The target is RNA polymerase subunit sigma from Clostridium.

Target sequence: MDERIKRELALYKLREIENQDMKLKIAELKIGEQLGAMNYDEKIQSSIKCKNNDYIMNEIDSLEKKIKINEISNKRVDNALKRLEDDEAEIIKKVYIEKKSISCASQELFRSRKTIKKLIDKAVKKLKLS

Starting binder: SRRANARRRERIIRDFEELSERFEEVARGSTRFLRIYVEAQFAFKLKLDRIDDSDDVSDESNEELERAFENFKRNYRFVRRERRRERRRRRRR

In silico complex, binder last:
Amino acid sequence: MDERIKRELALYKLREIENQDMKLKIAELKIGEQLGAMNYDEKIQSSIKCKNNDYIMNEIDSLEKKIKINEISNKRVDNALKRLEDDEAEIIKKVYIEKKSISCASQELFRSRKTIKKLIDKAVKKLKLS
Amino acid sequence: SRRANARRRERIIRDFEELSERFEEVARGSTRFLRIYVEAQFAFKLKLDRIDDSDDVSDESNEELERAFENFKRNYRFVRRERRRERRRRRRR
């Protein structure tokens, strides 16, 4: 149980980056046939264009589905974080989403490492109850 | 001694944290490599959490943690090699 929420937090930023990359790939696919080789004979060209469009639309659909799955997963994390006090949420975001060390978080928040570990334990317990 | 084992533990953790920052930087720009990084980081942290739960500061537990760190380093070296290969291909274009 404890491990699942920590894993979801660890994947949070990756999901944002994946979605940004997938959105760019979708934009490229919508534009990118201009970069293809010149194809000739109108009959053959028409057939090739139709097959390429089907492939492209299937790829776009796949990417949009993956984006939606990532958005849902991160929304669940967002909802779970609403259960935390502000200082607990800030520490969870720094350590698990931004992936800063305990030492780095200690320096940035002006709190001892011991206090940060206690706040993390408190926050993780709150996240489990859900 | 327990004091020496505690210092060894702290060194392993510090080395992991330093390499983890480099690993993320090397993986940046590729979701495939970022996923390798996230999974490798999670695996090491999971091992450390289990050892901390047992309150075990023995030579054996430190060797176990060293092995986990060696696995983490192997993933880092793989990603670093792949990024070097990509940089060389881009320069030749």

All structures and binding effects described here are computed predictions, not measurements.

## Mutant 1: V38S

Does V38S raise predicted binding?

Result: It doesn't; it lowers it. In the starting design, binder Val38 sits on the second helix against the target's Ala10, Leu11 and Leu14. With serine, the complex cannot be modelled reliably. A small polar side chain is probably a poor match for this nonpolar patch, so valine stays.

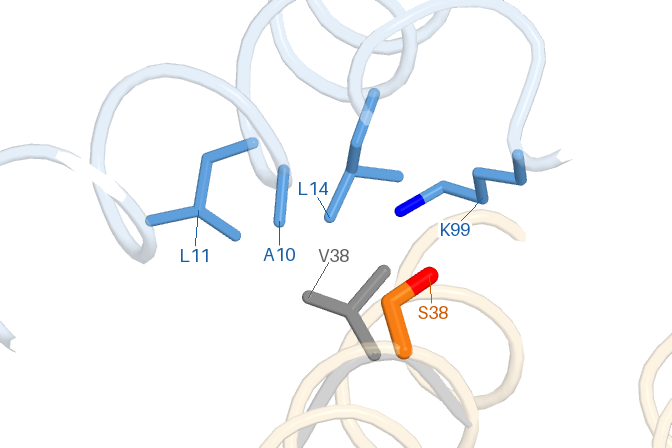
V38S near target Ala10, Leu11, Leu14 and Lys99, with the old side chain in gray, the new one in orange and target residues in blue. Dashes in these pictures mark polar contacts in a single prediction; the text goes by what most predictions agree on, which may be fewer bonds.

## Mutant 2: F42G

Is F42G likely to hurt the interaction with the target?

Result: Yes, it is predicted to hurt it. Binder Phe42, one turn along from Val38, lies against target Lys6 and Arg7, whose long carbon stems offer a nonpolar surface. The glycine mutant has no dependable placement. Glycine leaves no side chain to cover those stems and may also loosen the helix.

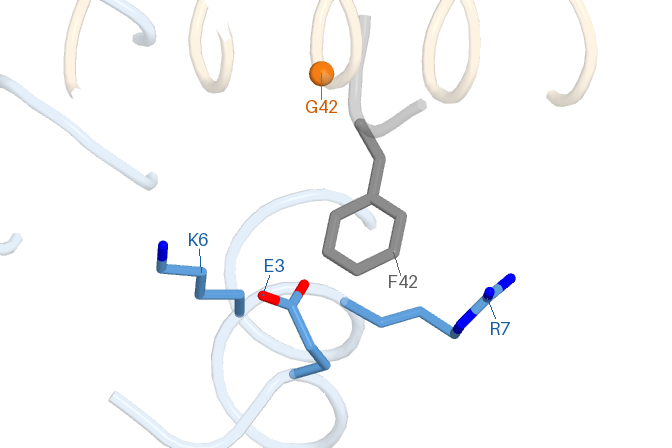
F42G beside target Glu3, Lys6 and Arg7.

## Mutant 3: L34M

Is L34M deleterious to binding?

Result: Yes, the prediction is that it is. Leu34, on the binder's second helix, meets target Leu14 and Ile17. Methionine is also hydrophobic, yet it leaves the binder's position uncertain. Its longer, more flexible chain may fit this spot less well than leucine's shape does.

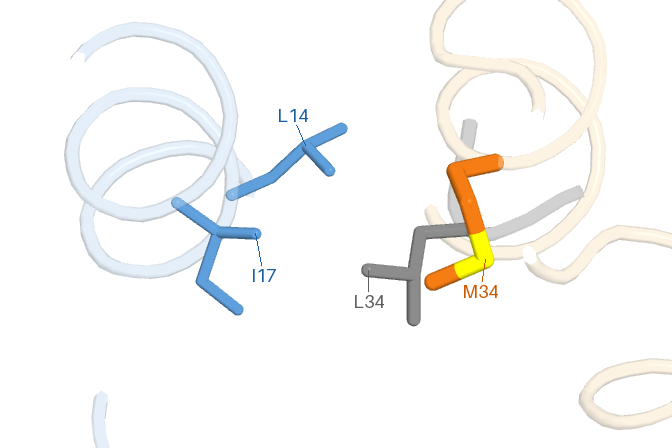
L34M with target Leu14 and Ile17.

## Mutant 4: E17L

Does binding get worse or better with E17L?

Result: Worse, according to the prediction. Glu17, on the binder's first helix, only grazes Ser101 in a target loop, and the leucine mutant yields no trustworthy complex. So light a contact does not explain the loss, though a hydrophobic group may be unwelcome at this polar edge.

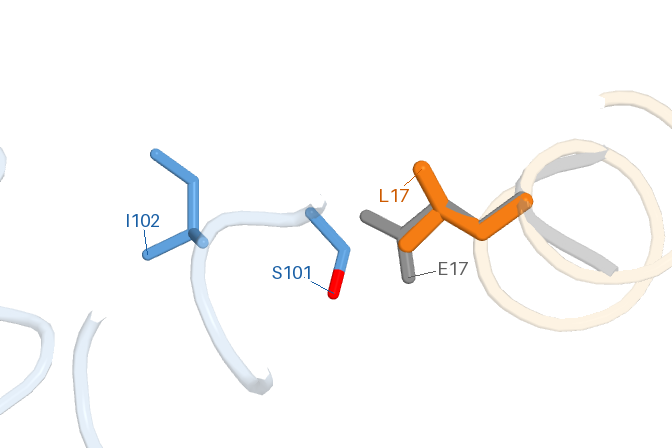
E17L overlaid on the earlier design's pose, near target Ser101 and Ile102.

## Mutant 5: L34I

Does L34I make the binder bind the target better?

Result: No, it is expected to bind worse. Leucine's contacts with target Leu14 and Ile17 give way to an arrangement that cannot be pinned down. Isoleucine is the same size but branches next to the backbone, which suits a helix less well. Together with L34M, this suggests that hydrophobicity alone is not enough here.

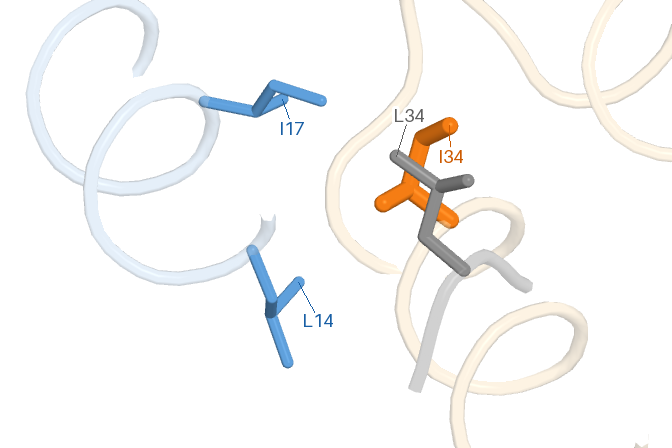
L34I next to target Leu14 and Ile17.

## Mutant 6: R50E

Were the binder to carry R50E, how would it fare against the working design?

Result: It is predicted to fare worse. Arg50, toward the end of the binder's second helix, forms a salt bridge with target Glu3. With the charge reversed, no convincing complex emerges, plausibly because an attraction is replaced by two acids facing each other.

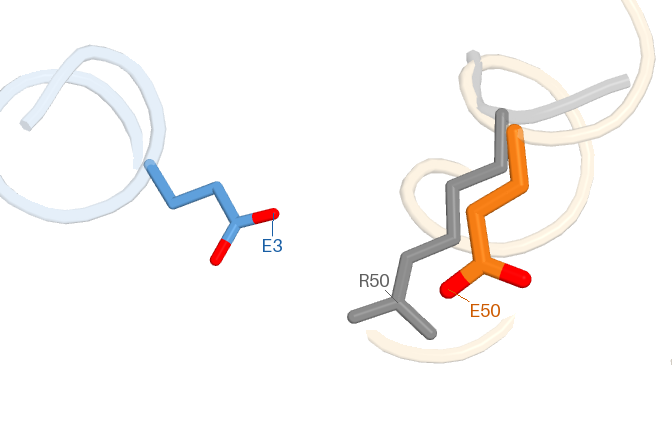
R50E laid onto the earlier design's pose, with target Glu3.

## Mutant 7: N71Q

Does N71Q raise predicted binding?

Result: It doesn't; binding is about flat. Position 71 is on the binder's third helix, and neither asparagine nor glutamine keeps up a contact with the target. A conservative substitution away from the interface has little to act on. The working design is still the starting sequence.

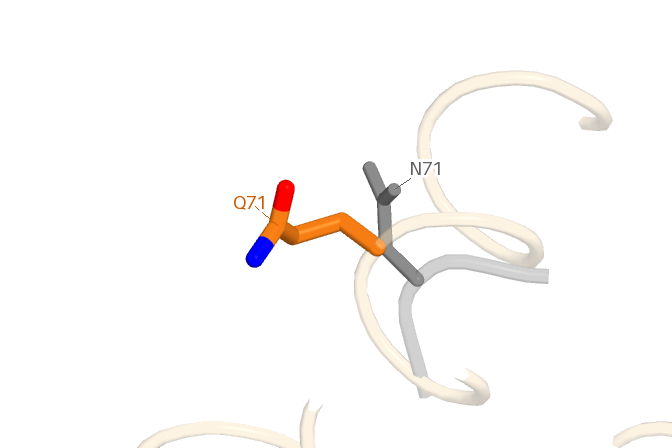
N71Q, with no target residue close enough to be drawn.

## Mutant 8: F42Q

Is F42Q likely to hurt the interaction?

Result: Yes, the modelled interaction suffers. The phenylalanine ring rests against target Lys6 and Arg7, whereas glutamine gives no clear binding geometry. Glutamine has a sizeable side chain and is comfortable in helices, so the likelier problem is its polar tip where a nonpolar surface is needed.

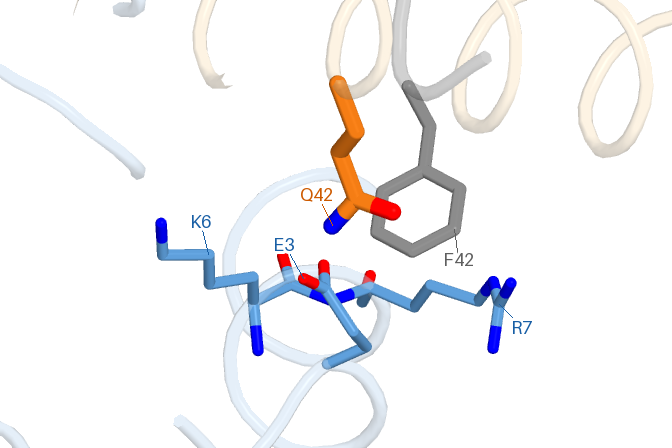
F42Q among target Glu3, Lys6 and Arg7.

## Mutant 9: E17D

Is E17D deleterious to binding?

Result: No; it is predicted to be advantageous. Binder Asp17 just brushes target Ser101, as the glutamate did, so the contacts do not account for the gain. Given E17L, a short acidic side chain may simply sit best beside this loop. E17D joins the working design.

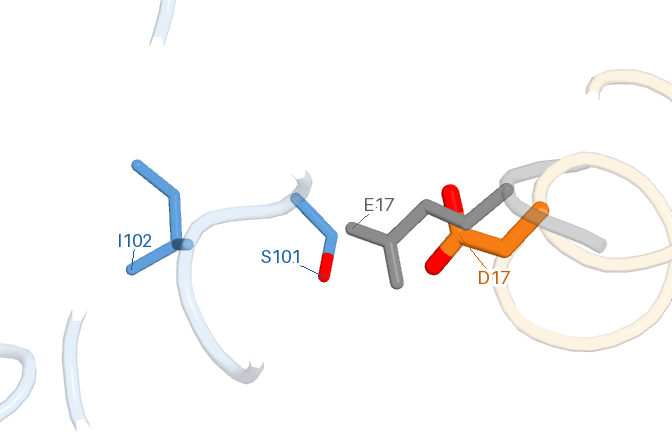
E17D near target Ser101 and Ile102.

## Mutant 10: F42D

Does binding get worse or better with F42D?

Result: Much worse, in the prediction. An acid might seem a natural partner for target Lys6 and Arg7, but replacing the ring that lies against them leaves no reliable complex. Aspartate is probably too short and polar to cover their stems. The charge of a neighbor need not say which part of it the binder touches.

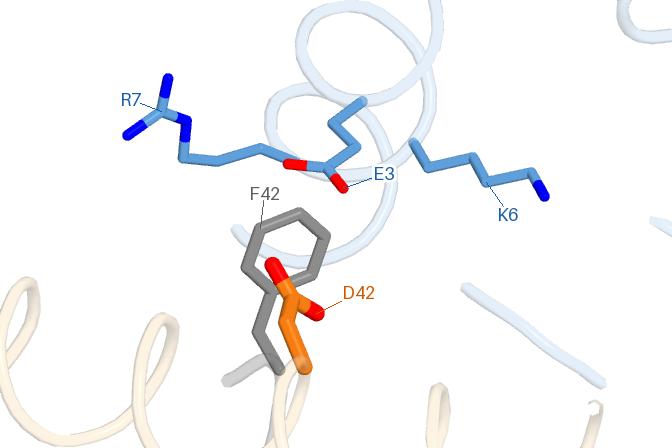
F42D alongside target Glu3, Lys6 and Arg7.

## Mutant 11: L34I

Does L34I make the binder bind better now that it carries E17D?

Result: No, predicted binding falls sharply. In this working design, binder Leu34 contacts only target Ile17, yet isoleucine again leaves the docking unresolved. Seeing a loss in both backgrounds strengthens the inference that leucine's shape or its preference for helices matters.

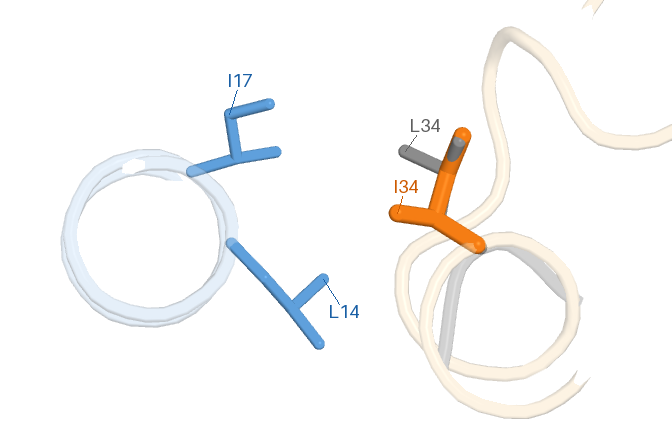
L34I superimposed on the earlier design's pose, with target Leu14 and Ile17.

## Mutant 12: E39N

Were the binder to carry E39N, how would it compare with the working design?

Result: It is expected to do far worse. Glu39, in the middle of the binder's second helix, makes a salt bridge with target Arg7. The asparagine mutant cannot be placed with any certainty. Being shorter and uncharged, asparagine presumably cannot replace that pairing.

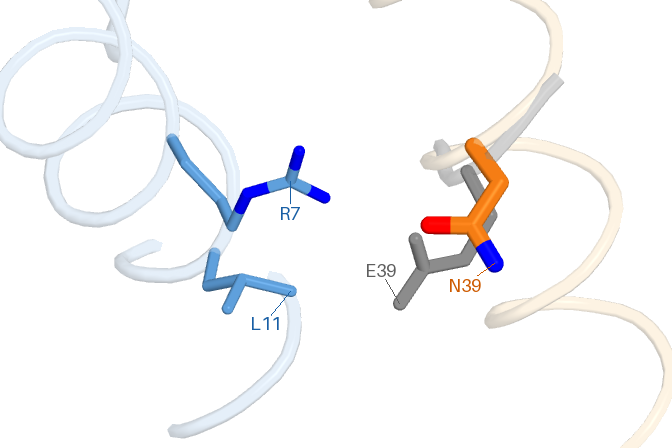
E39N by target Arg7 and Leu11.

## Mutant 13: F42L

Does F42L raise predicted binding?

Result: It does, by a large margin. Binder Leu42 keeps the contacts with target Lys6 and Arg7. Farther along the helix, Leu46 now reaches target Lys6, and Asp49 and Asp53 both gain salt bridges to target Lys117, while Leu34 loses touch with target Ile17.

Leucine supplies the nonpolar surface that glycine, glutamine and aspartate lack, and it is less bulky than phenylalanine. That may let this end of the helix settle closer to the target. The working design becomes E17D+F42L.

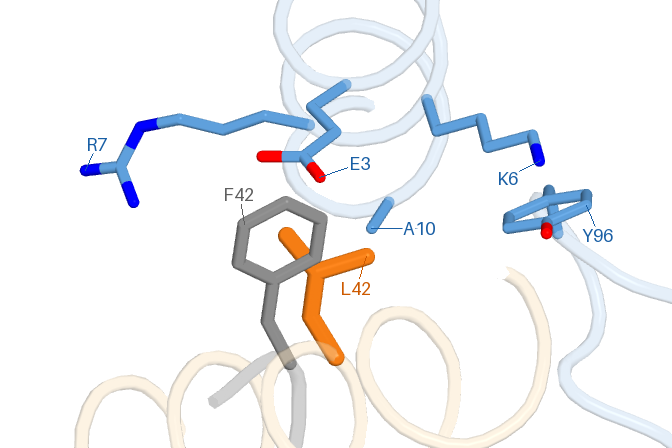
F42L with target Glu3, Lys6, Arg7, Ala10 and Tyr96.

## Mutant 14: E39A

Is E39A likely to hurt the interaction?

Result: Yes, it is predicted to hurt it badly. Binder Ala39 makes no lasting target contact, so the salt bridge to target Arg7 is gone. Binder Leu42 and Leu46 also lose target Lys6, and Asp49 loses target Lys117, although Val38 gains target Leu14. Alanine favors helices, so this result and E39N together point to the missing charge pair, which may hold the neighboring contacts in register.

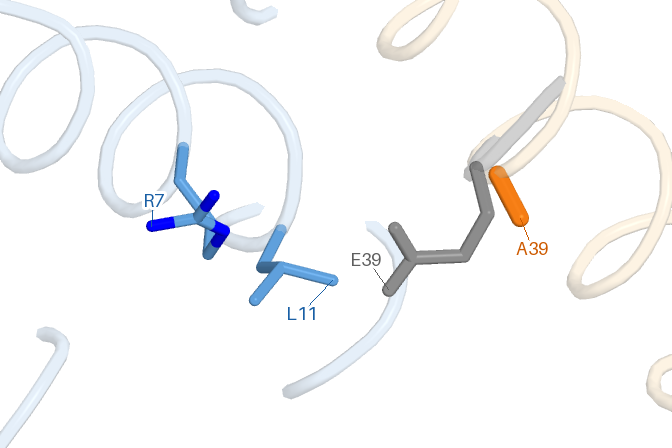
E39A facing target Arg7 and Leu11.

## Mutant 15: Q41H

Is Q41H deleterious to binding?

Result: No; the prediction improves. Position 41, on the binder's second helix, lies against Lys99 in a target loop both before and after. Binder Lys45 trades a hydrogen bond to the backbone of target Val95 for contact with target Tyr96, and Asp49 and Asp53 lose their salt bridges to target Lys117.

Histidine's flat ring may make a better surface for the lysine, though this mix of gains and losses does not settle the cause. Q41H is carried forward.

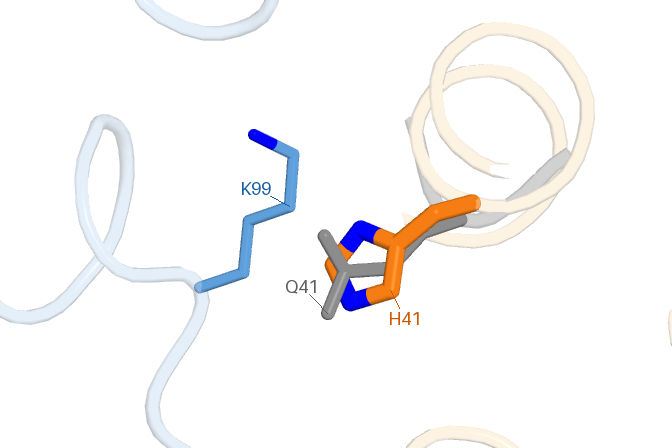
Q41H beside target Lys99.

## Mutant 16: L46Y

Does binding get worse or better with L46Y?

Result: Worse, as modelled. Binder Tyr46 keeps leucine's contacts with target Glu3 and Lys6 and adds a hydrogen bond to the backbone of Glu3. However, binder Lys45 loses its contact with target Tyr96, and Asp49 loses its hydrogen bond to the same residue. The larger ring may nudge the helix away from Tyr96, costing more than the new bond returns.

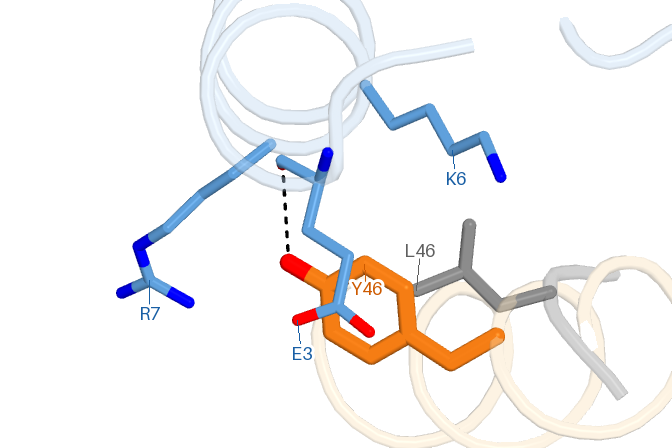
L46Y near target Glu3, Lys6 and Arg7.

## Mutant 17: K45R

Does K45R make the binder bind better?

Result: No, predicted binding stays about the same. On the binder's second helix, arginine rests against target Tyr96 just as lysine does. Both are long, flexible and positively charged, which probably makes them interchangeable against this ring. The working design keeps lysine.

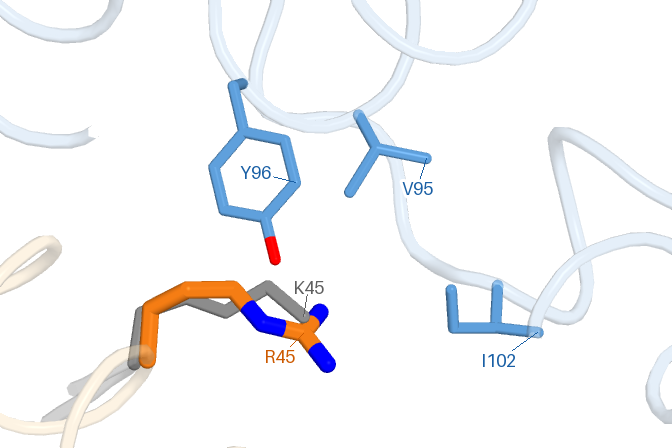
K45R with target Val95, Tyr96 and Ile102.

## Mutant 18: K45P

Were the binder to carry K45P, how would it fare against the working design?

Result: Far worse, by prediction. Binder Pro45 gives up the contact with target Tyr96 and finds no consistent replacement, and binder Leu42 loses target Ala10. Proline cannot donate a backbone hydrogen bond, so it likely distorts the helix that carries most of the interface.

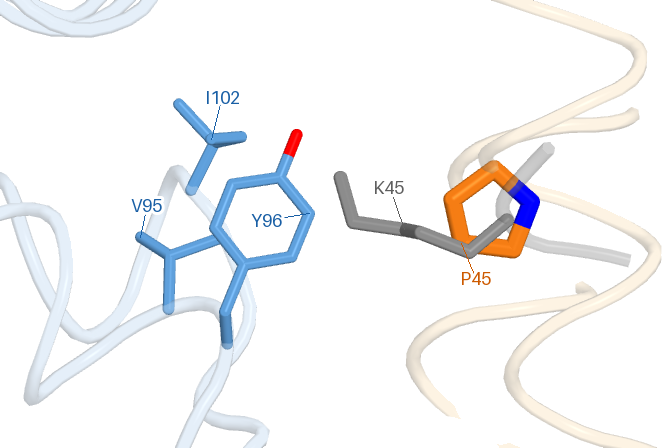
K45P close to target Val95, Tyr96 and Ile102.

## Mutant 19: K45F

Does K45F raise predicted binding?

Result: It doesn't; it lowers it. Binder Phe45 touches target Val95 as well as Tyr96, but the hydrogen bond from binder Asp49 to Tyr96 disappears. A rigid ring may crowd a spot where flexible lysine or arginine fits. As with L46Y, an added local contact comes with a loss nearby, and the substitution is dropped.

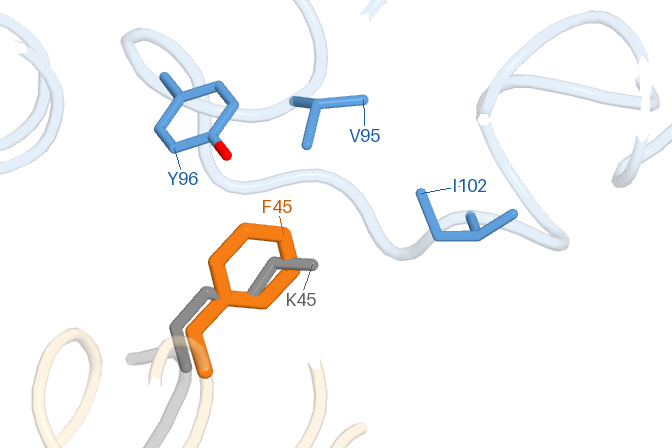
K45F against target Val95, Tyr96 and Ile102.

## The final design

The best design overall carries E17D+Q41H+F42L. It is predicted to bind far better than the starting design, and its interface is modelled with confidence.

Final sequence: SRRANARRRERIIRDFDELSERFEEVARGSTRFLRIYVEAHLAFKLKLDRIDDSDDVSDESNEELERAFENFKRNYRFVRRERRRERRRRRRR

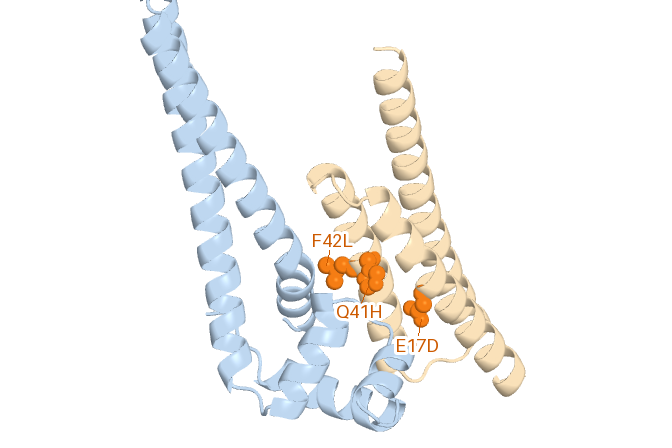
The final complex, with the target in pale blue, the binder in pale orange and the side chains that differ from the start as orange spheres.

## What this target wants

The predictions favor an unbroken binder helix laid along the target helix that runs from Glu3 to Glu18, with modestly sized hydrophobic side chains down its center. Binder Val38 meets target Ala10, Leu11 and Lys99; Leu42 covers target Lys6, Arg7 and Ala10; and Leu46 lies against target Glu3 and Lys6. Leucine at 42 gives the largest predicted gain. Leucine is also preferred to methionine or isoleucine at 34, although it has no steady target contact in the final model.

Around this center, the predictions favor complementary charges, notably binder Glu39 with target Arg7 and binder Arg50 with target Glu3. The final model also pairs binder Arg35, Asp49 and Asp52 with target Glu18, Lys6 and Lys117, respectively, though no substitution tests these directly.

On the flank, the favored choices are histidine at 41 against target Lys99, lysine or arginine at 45 against target Tyr96, and aspartate at 17 beside target Ser101. The predictions argue against serine at 38, glycine or polar residues at 42, removing the acid at 39, reversing the charge at 50, leucine at 17 and proline at 45. They also disfavor the aromatic rings tried at 45 and 46, both of which cost binder Asp49 its hydrogen bond to target Tyr96.